# Mutating a minibinder against UPF0235 protein Sinac_5674

The target, UPF0235 protein Sinac_5674: MIELTDHPRGTVLPVRARPGARKDAILGEHAGALRVAVATKPEAGKANVAIQGVLAQALGFKASQIDLLSGQTSREKRFLIVGETPEEVRSRLDTLMKVQGLN

The starting 92-residue minibinder: MTLLAQYLRVIRQLRAGELDERTGVAAMRRVLEGFAHAPDPEARRRARHFLRLISAGEGKEVLDVLRDGKTLAAKRFLRAAQRQARRERAAQ

Computed backbone of the complex, before any changes:
Amino acid sequence: MIELTDHPRGTVLPVRARPGARKDAILGEHAGALRVAVATKPEAGKANVAIQGVLAQALGFKASQIDLLSGQTSREKRFLIVGETPEEVRSRLDTLMKVQGLN
Amino acid sequence: MTLLAQYLRVIRQLRAGELDERTGVAAMRRVLEGFAHAPDPEARRRARHFLRLISAGEGKEVLDVLRDGKTLAAKRFLRAAQRQARRERAAQ
């Protein structure tokens, strides 16, 4: 189960990044984090922007509401989904996993 | 008094410097507990979110967000509180 946590400005989503993949994709859950593949090479600035885009598109949020909280240069990252409750983020993750067969 | 009116009174007191942190957290907790049992599901969800943060020792941070009012989290809570207030008036 992806371990969402409350934040005063929204919800924290833990992500495990896989840069340098063949294409952008959501890979499922592992160890409490959402695994995200991006085609960008492992250059921190570009990978983080690509991950924000993948998350925004997959979960139906605006890219501007997704902030990187930690893990600028780490594959283990924490993103803030601004303005969303954990319940709303959970609902979108569940739908995503169901639609993509990742549950 | 509507839950919205109670919330706005606490916000006004915080902005005026009339409540210290401990008293402000206690006052806000009471208002949020009211919303946590309100008919509006978004108001309940958002109030419970802030209540969990208060219980986890982040009461100051919750007060800062709500007192400022400029973040999306604060704006969405206010919108949910306004919707709940309309329900309360319609039920009278």

The site joins two stretches of the target, Asp6 to Gly10 and Val82 to Glu87, which offer acidic side chains, loop backbone and small nonpolar surfaces. The binder meets them with helices 3, 4 and 5. All structures and outcomes here are computed rather than measured, and may be mistaken.

Each step mutates the binder and is compared with the current lead, initially the starting design.

## Step 1: T2S

Problem: Thr2 lies in a loop with no lasting target contact. Assess whether T2S damages binding.

Solution: It doesn't; predicted binding is stable. Serine makes no lasting contact either, and the mutation is not kept.

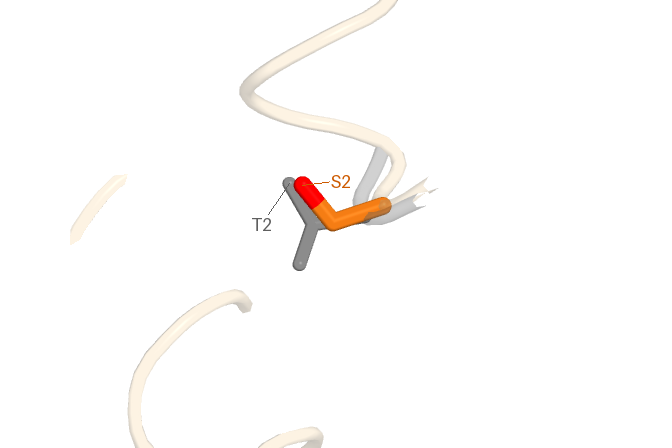
T2S, with the old side chain gray and the new orange; target residues, otherwise blue, are too distant to appear. Dashes in these pictures mark polar contacts in a single prediction; the discussion ignores those that don't recur across predictions.

## Step 2: R45Y and E58L

Problem: Arg45 in helix 3 rests against target Glu87, and Glu58 in helix 4 grazes target Pro8. May I ask whether R45Y with E58L is bad news?

Solution: Yes, predicted binding is far worse. No reliable bound structure emerges, and neither mutation can be blamed alone.

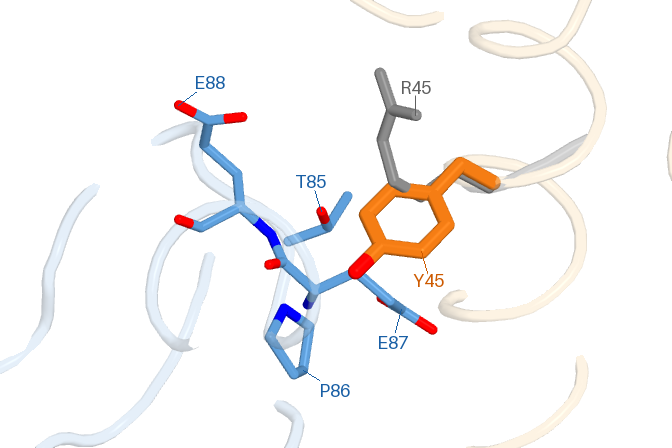
R45Y overlaid on the earlier pose, near target Thr85 to Glu88.

## Step 3: R52G and L72R

Problem: Arg52 in helix 3 forms salt bridges with target Asp6 and Glu87, while Leu72 in helix 5 covers target Val82 and Gly83. Is R52G with L72R beneficial, detrimental or neutral?

Solution: Strongly detrimental, by prediction. The binder's placement becomes uncertain; lost salt bridges and a charge against nonpolar surface could both contribute.

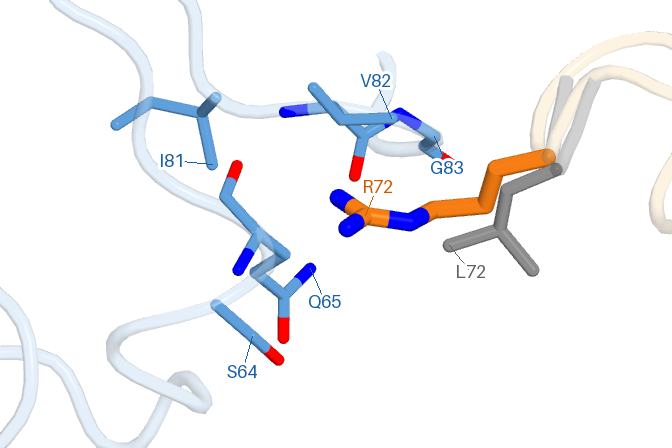
L72R overlaid on the earlier pose, near target Gln65, Val82 and Gly83.

## Step 4: L53M and T71G

Problem: Leu53 in helix 3 lies against target Asp6, His7 and Pro8, and loop residue Thr71 brushes target Arg9. Would L53M with T71G strengthen the grip?

Solution: No, the modelled grip weakens, with no dependable pose. Both mutations add flexibility, which may loosen the fit.

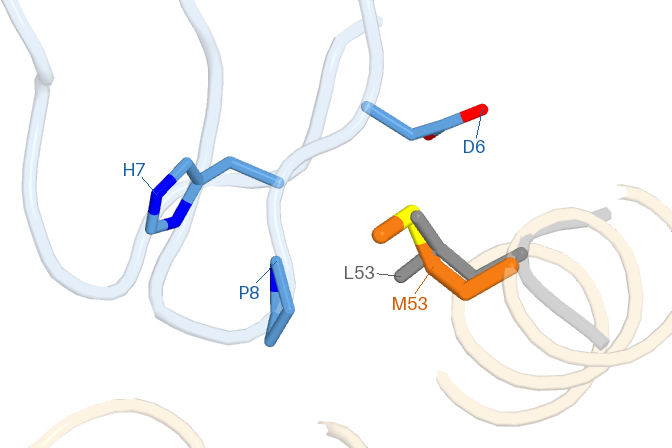
L53M beside target Asp6, His7 and Pro8.

## Step 5: R46W and R52S

Problem: Arg46 in helix 3 hydrogen-bonds to the target's Gly83 backbone, and Arg52 pairs with target Asp6 and Glu87. Assess whether R46W with R52S damages binding.

Solution: It does; predicted binding suffers badly. The new contacts are uncertain, but removing two positive charges probably suits this acidic site poorly.

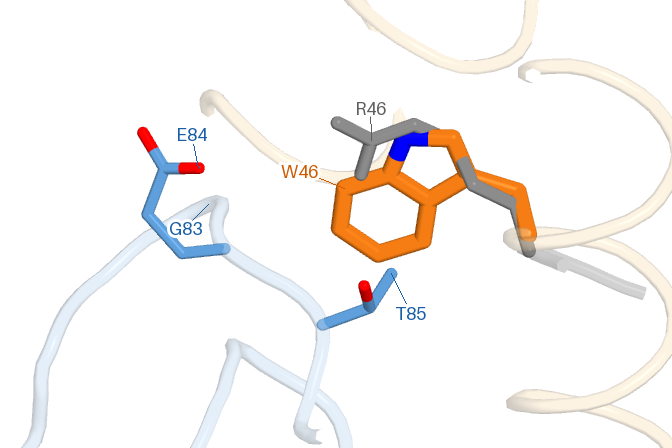
R46W beside target Gly83, Glu84 and Thr85.

## Step 6: R45K and E58D

Problem: Arg45 touches target Glu87, and Glu58 skims target Pro8. Is the charge-preserving pair R45K and E58D bad news?

Solution: Yes, very bad news in the prediction, which settles on no clear pose. Side-chain shape seems to matter at one or both positions.

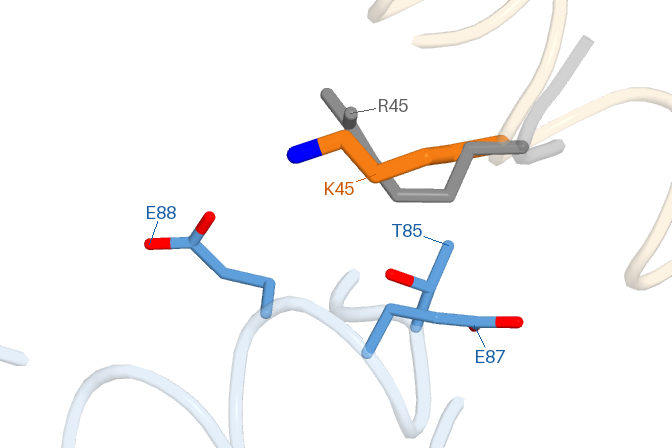
R45K beside target Thr85, Glu87 and Glu88.

## Step 7: R52D

Problem: Arg52 bridges target Asp6 and Glu87. Choose one label for R52D: beneficial, detrimental or neutral.

Solution: Detrimental, by a large predicted margin. The pose is unresolved, but aspartate would likely repel both acids that arginine attracts.

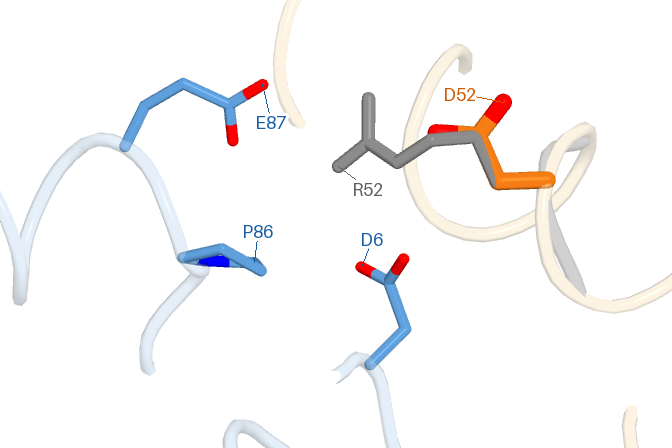
R52D overlaid on the earlier pose, near target Asp6, Pro86 and Glu87.

## Step 8: R52M

Problem: Besides forming salt bridges, Arg52 presses against target Asp6. Would R52M strengthen the grip?

Solution: No, the predicted grip is far weaker, with no trustworthy pose. Methionine is long but uncharged, suggesting that packing cannot replace the salt bridges.

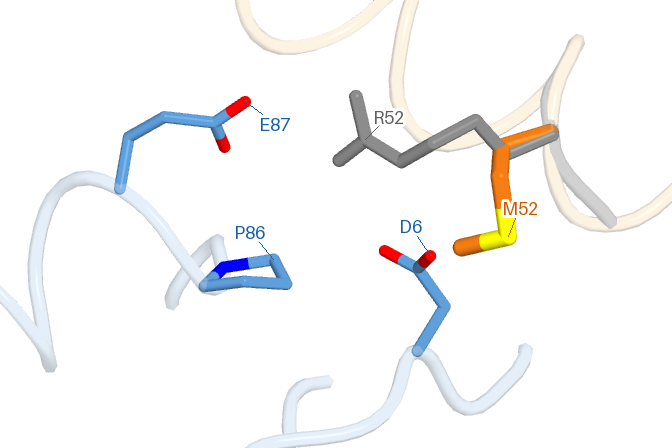
R52M overlaid on the earlier pose, near target Asp6, Pro86 and Glu87.

## Step 9: R52Y and R76N

Problem: Arg52 pairs with target Asp6 and Glu87; Arg76 in helix 5 pairs with target Glu84 and hydrogen-bonds to the Gly83 backbone. Assess whether R52Y with R76N damages binding.

Solution: It does; computed binding falls sharply, and the placement is unclear. Losing Arg52 could suffice, so the effect of R76N is unknown.

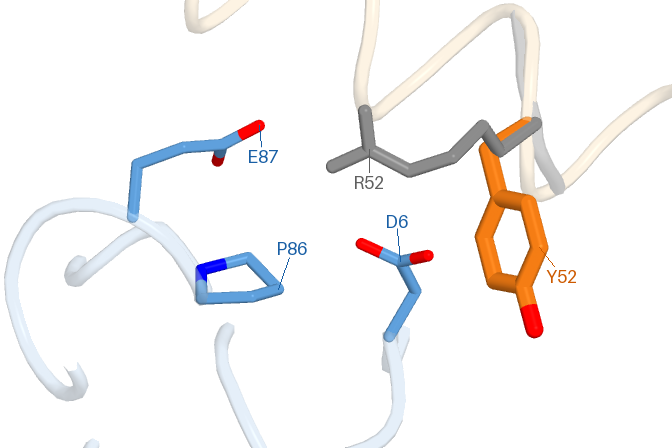
R52Y overlaid on the earlier pose, near target Asp6, Pro86 and Glu87.

## Step 10: H49S

Problem: His49 in helix 3 hydrogen-bonds to the target's Asp6 and His7 backbone, nestling against its Asp6 and Thr85. Is H49S bad news?

Solution: Yes, predicted binding is much worse. No firm pose results; serine is probably too short to span both target stretches.

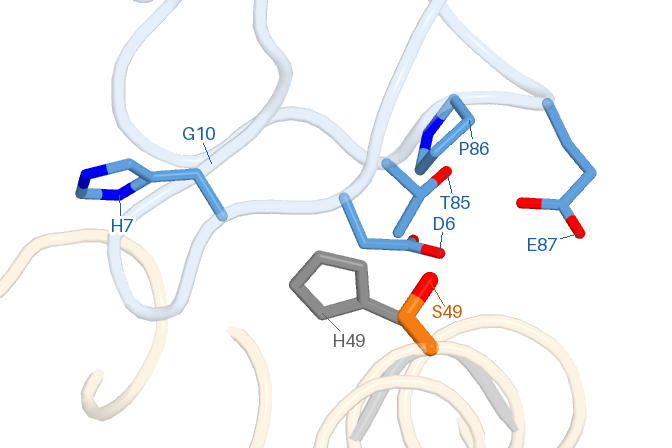
H49S overlaid on the earlier pose, near target Asp6, His7 and Thr85.

## Step 11: H49E

Problem: His49 links target Asp6, His7 and Thr85. Is H49E beneficial, detrimental or neutral?

Solution: Highly detrimental, as modelled. The contacts are unresolved, but glutamate lacks the ring and may be repelled by target Asp6.

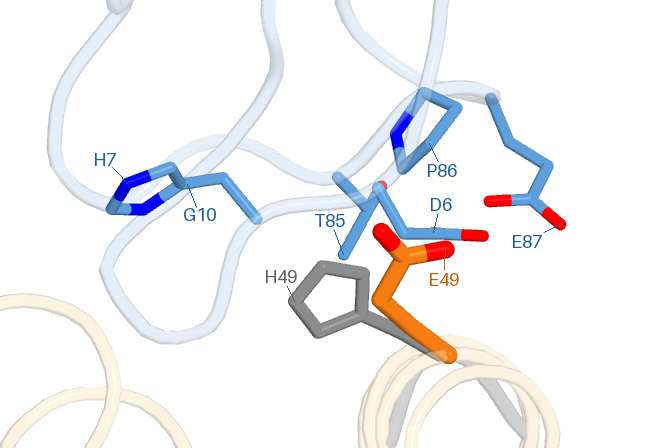
H49E overlaid on the earlier pose, near target Asp6, His7 and Thr85.

## Step 12: H49Y and R76L

Problem: His49 bonds to target Asp6 and His7, and Arg76 to target Gly83 and Glu84. Would H49Y with R76L strengthen the grip?

Solution: No, the expected grip weakens greatly, leaving no convincing pose. Tyrosine may be too bulky and leucine cannot form a salt bridge, but their effects are not separated.

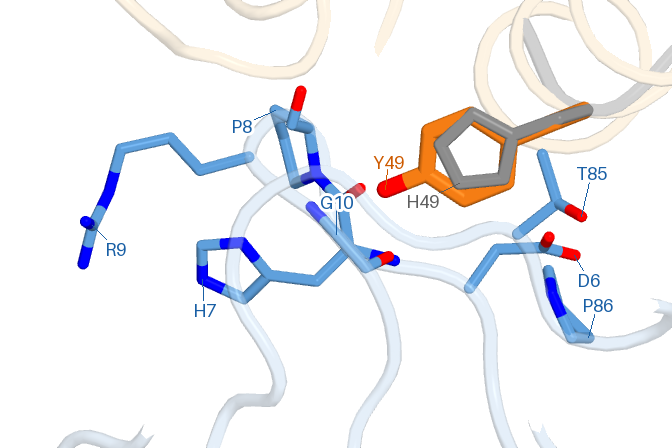
H49Y overlaid on the earlier pose, near target Asp6 to Gly10 and Thr85.

## Step 13: T71S

Problem: Thr71, just before helix 5, lightly touches target Arg9. Assess whether T71S damages binding.

Solution: It doesn't; predicted binding improves, and T71S enters the current lead. Serine touches Arg9 just as lightly, so the contacts don't explain the gain.

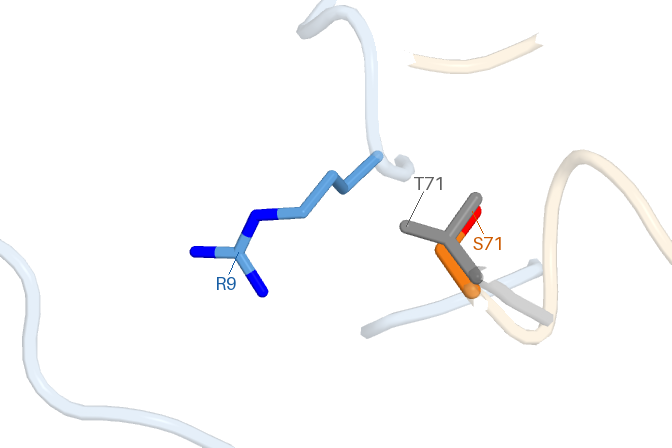
T71S beside target Arg9.

## Step 14: P41E

Problem: Pro41 in helix 3 has no persistent target contact. May I ask whether P41E is bad news?

Solution: No, it is good news for predicted binding and joins T71S in the current lead. Glu41 has no persistent contact either, but binder Glu42 no longer sits close to target Glu88, and binder Arg46 loses a salt bridge to that residue. Relief of the acid-to-acid repulsion may outweigh the lost bridge.

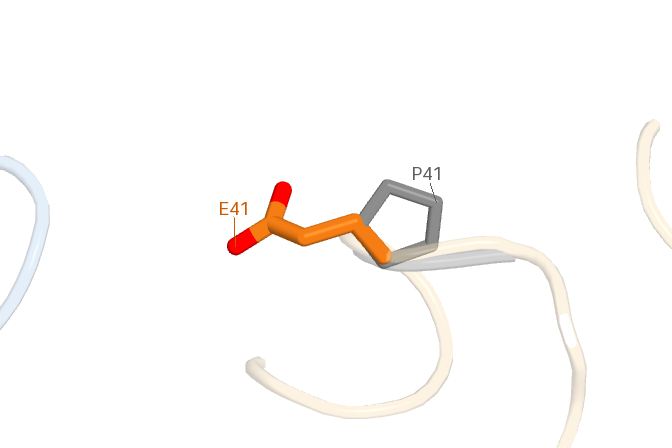
P41E, with no target residue close enough to draw.

## Step 15: T2S

Problem: Thr2 still lacks a steady target partner. On this lead, is T2S beneficial, detrimental or neutral?

Solution: Neutral, by prediction. Serine finds no partner either, and the current lead stands.

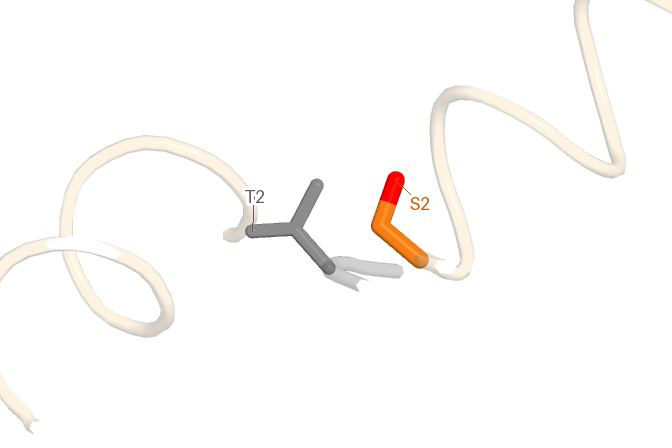
T2S, with no target residue in range.

## Step 16: R48E

Problem: Arg48 in helix 3 makes no sustained target contact. Would R48E strengthen the grip?

Solution: No, the predicted grip weakens. Glu48 makes none either, so direct contacts give no explanation; extra negative charge may be unfavorable toward an acidic site.

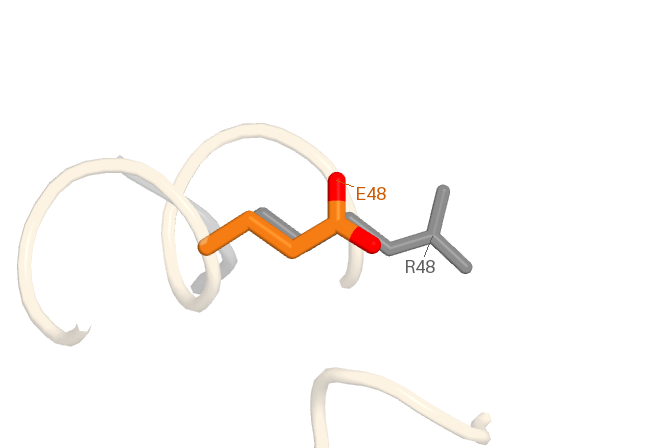
R48E, with no target residue near enough to show.

## Step 17: L53W

Problem: Leu53 fits against target Asp6, His7 and Pro8. Assess whether L53W damages binding.

Solution: It does; modelled binding suffers severely. The binder has no reliable placement, perhaps because tryptophan is too large for this spot.

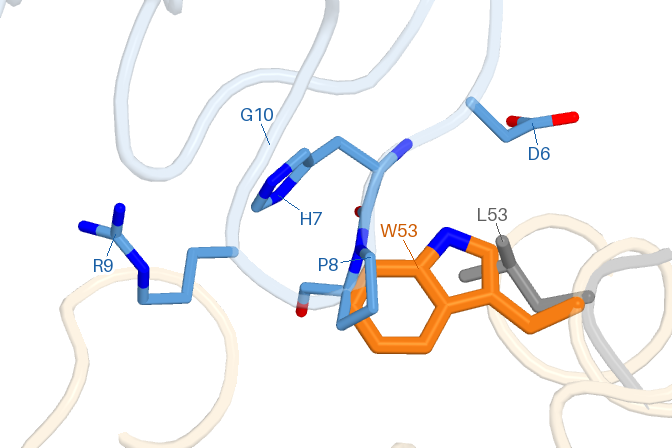
L53W overlaid on the earlier pose, near target Asp6 to Gly10.

## Step 18: R45N

Problem: In the current lead, Arg45 hydrogen-bonds to target Thr85 and leans on both it and Glu87. Is R45N bad news?

Solution: Yes, predicted binding worsens. Asparagine still touches Glu87 but loses Thr85, as does binder His49. The shorter side chain probably lacks the necessary reach.

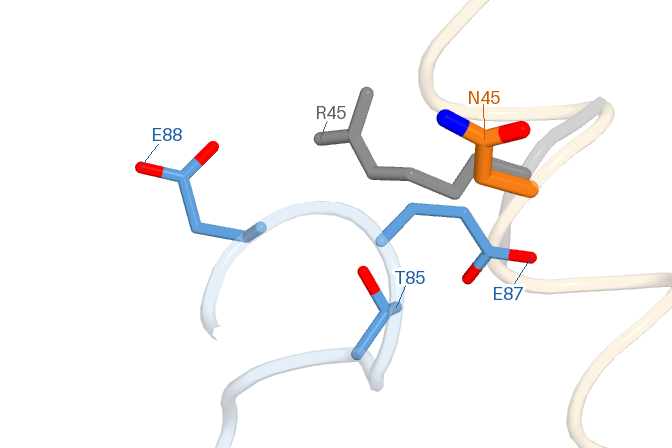
R45N beside target Thr85, Glu87 and Glu88.

## Step 19: T2S and E58Q

Problem: Thr2 has no lasting target contact, and Glu58 grazes target Pro8. Choose one label for T2S with E58Q: beneficial, detrimental or neutral.

Solution: Beneficial in the prediction, and both are kept. Ser2 remains unengaged and Gln58 still grazes Pro8, so the contacts offer no explanation. Since T2S alone is neutral on this lead, E58Q is the likelier cause, perhaps by removing a negative charge.

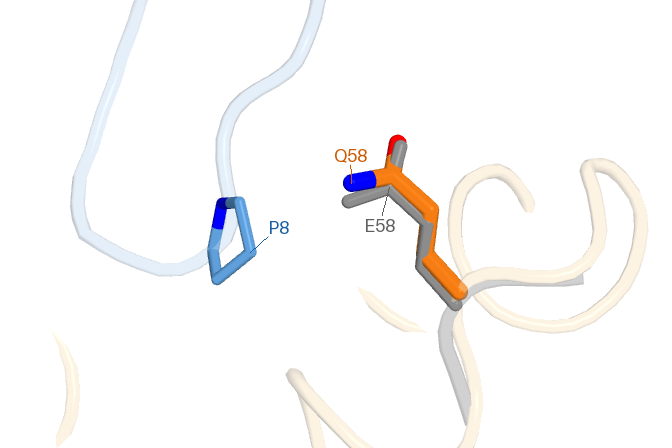
E58Q beside target Pro8.

## The final design: T2S, P41E, E58Q and T71S

The best design, predicted to bind far better than the start: MSLLAQYLRVIRQLRAGELDERTGVAAMRRVLEGFAHAPDEEARRRARHFLRLISAGQGKEVLDVLRDGKSLAAKRFLRAAQRQARRERAAQ

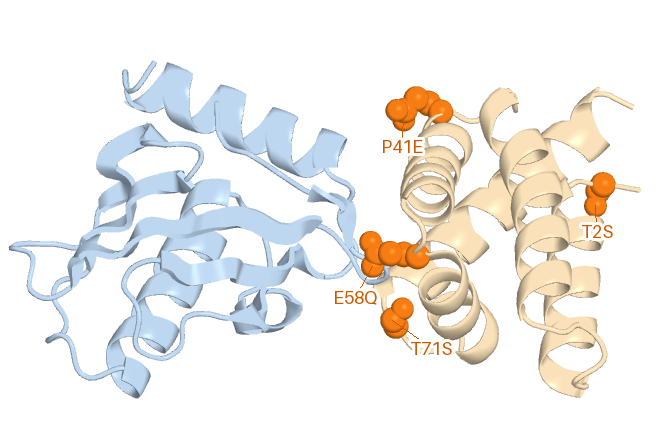
The final complex, with the target pale blue, the binder pale orange and the mutated side chains as orange spheres.

## What this target wants

The predictions favor a binder that keeps its helix 3 contacts: arginine at 52 for target Asp6 and Glu87, histidine at 49 for target Asp6, His7 and Thr85, a long arginine at 45 for target Thr85, and a moderately sized leucine at 53 against target Pro8. Binder Arg46, Leu72 and Arg76 hold the target's Val82 to Glu84 stretch, though they are mutated only alongside other positions. Binder Glu61, Val65 and Ala73 cover target Pro8 and Arg9 and remain untested.

The predicted gains lie at the margins, with serine at 71, glutamate at 41 and probably glutamine at 58. The predictions disfavor replacing His49 or Arg52, shortening Arg45, adding bulk at 53, and placing acids at 48, 49 or 52. Because glutamate is favored at 41, charge is best judged position by position.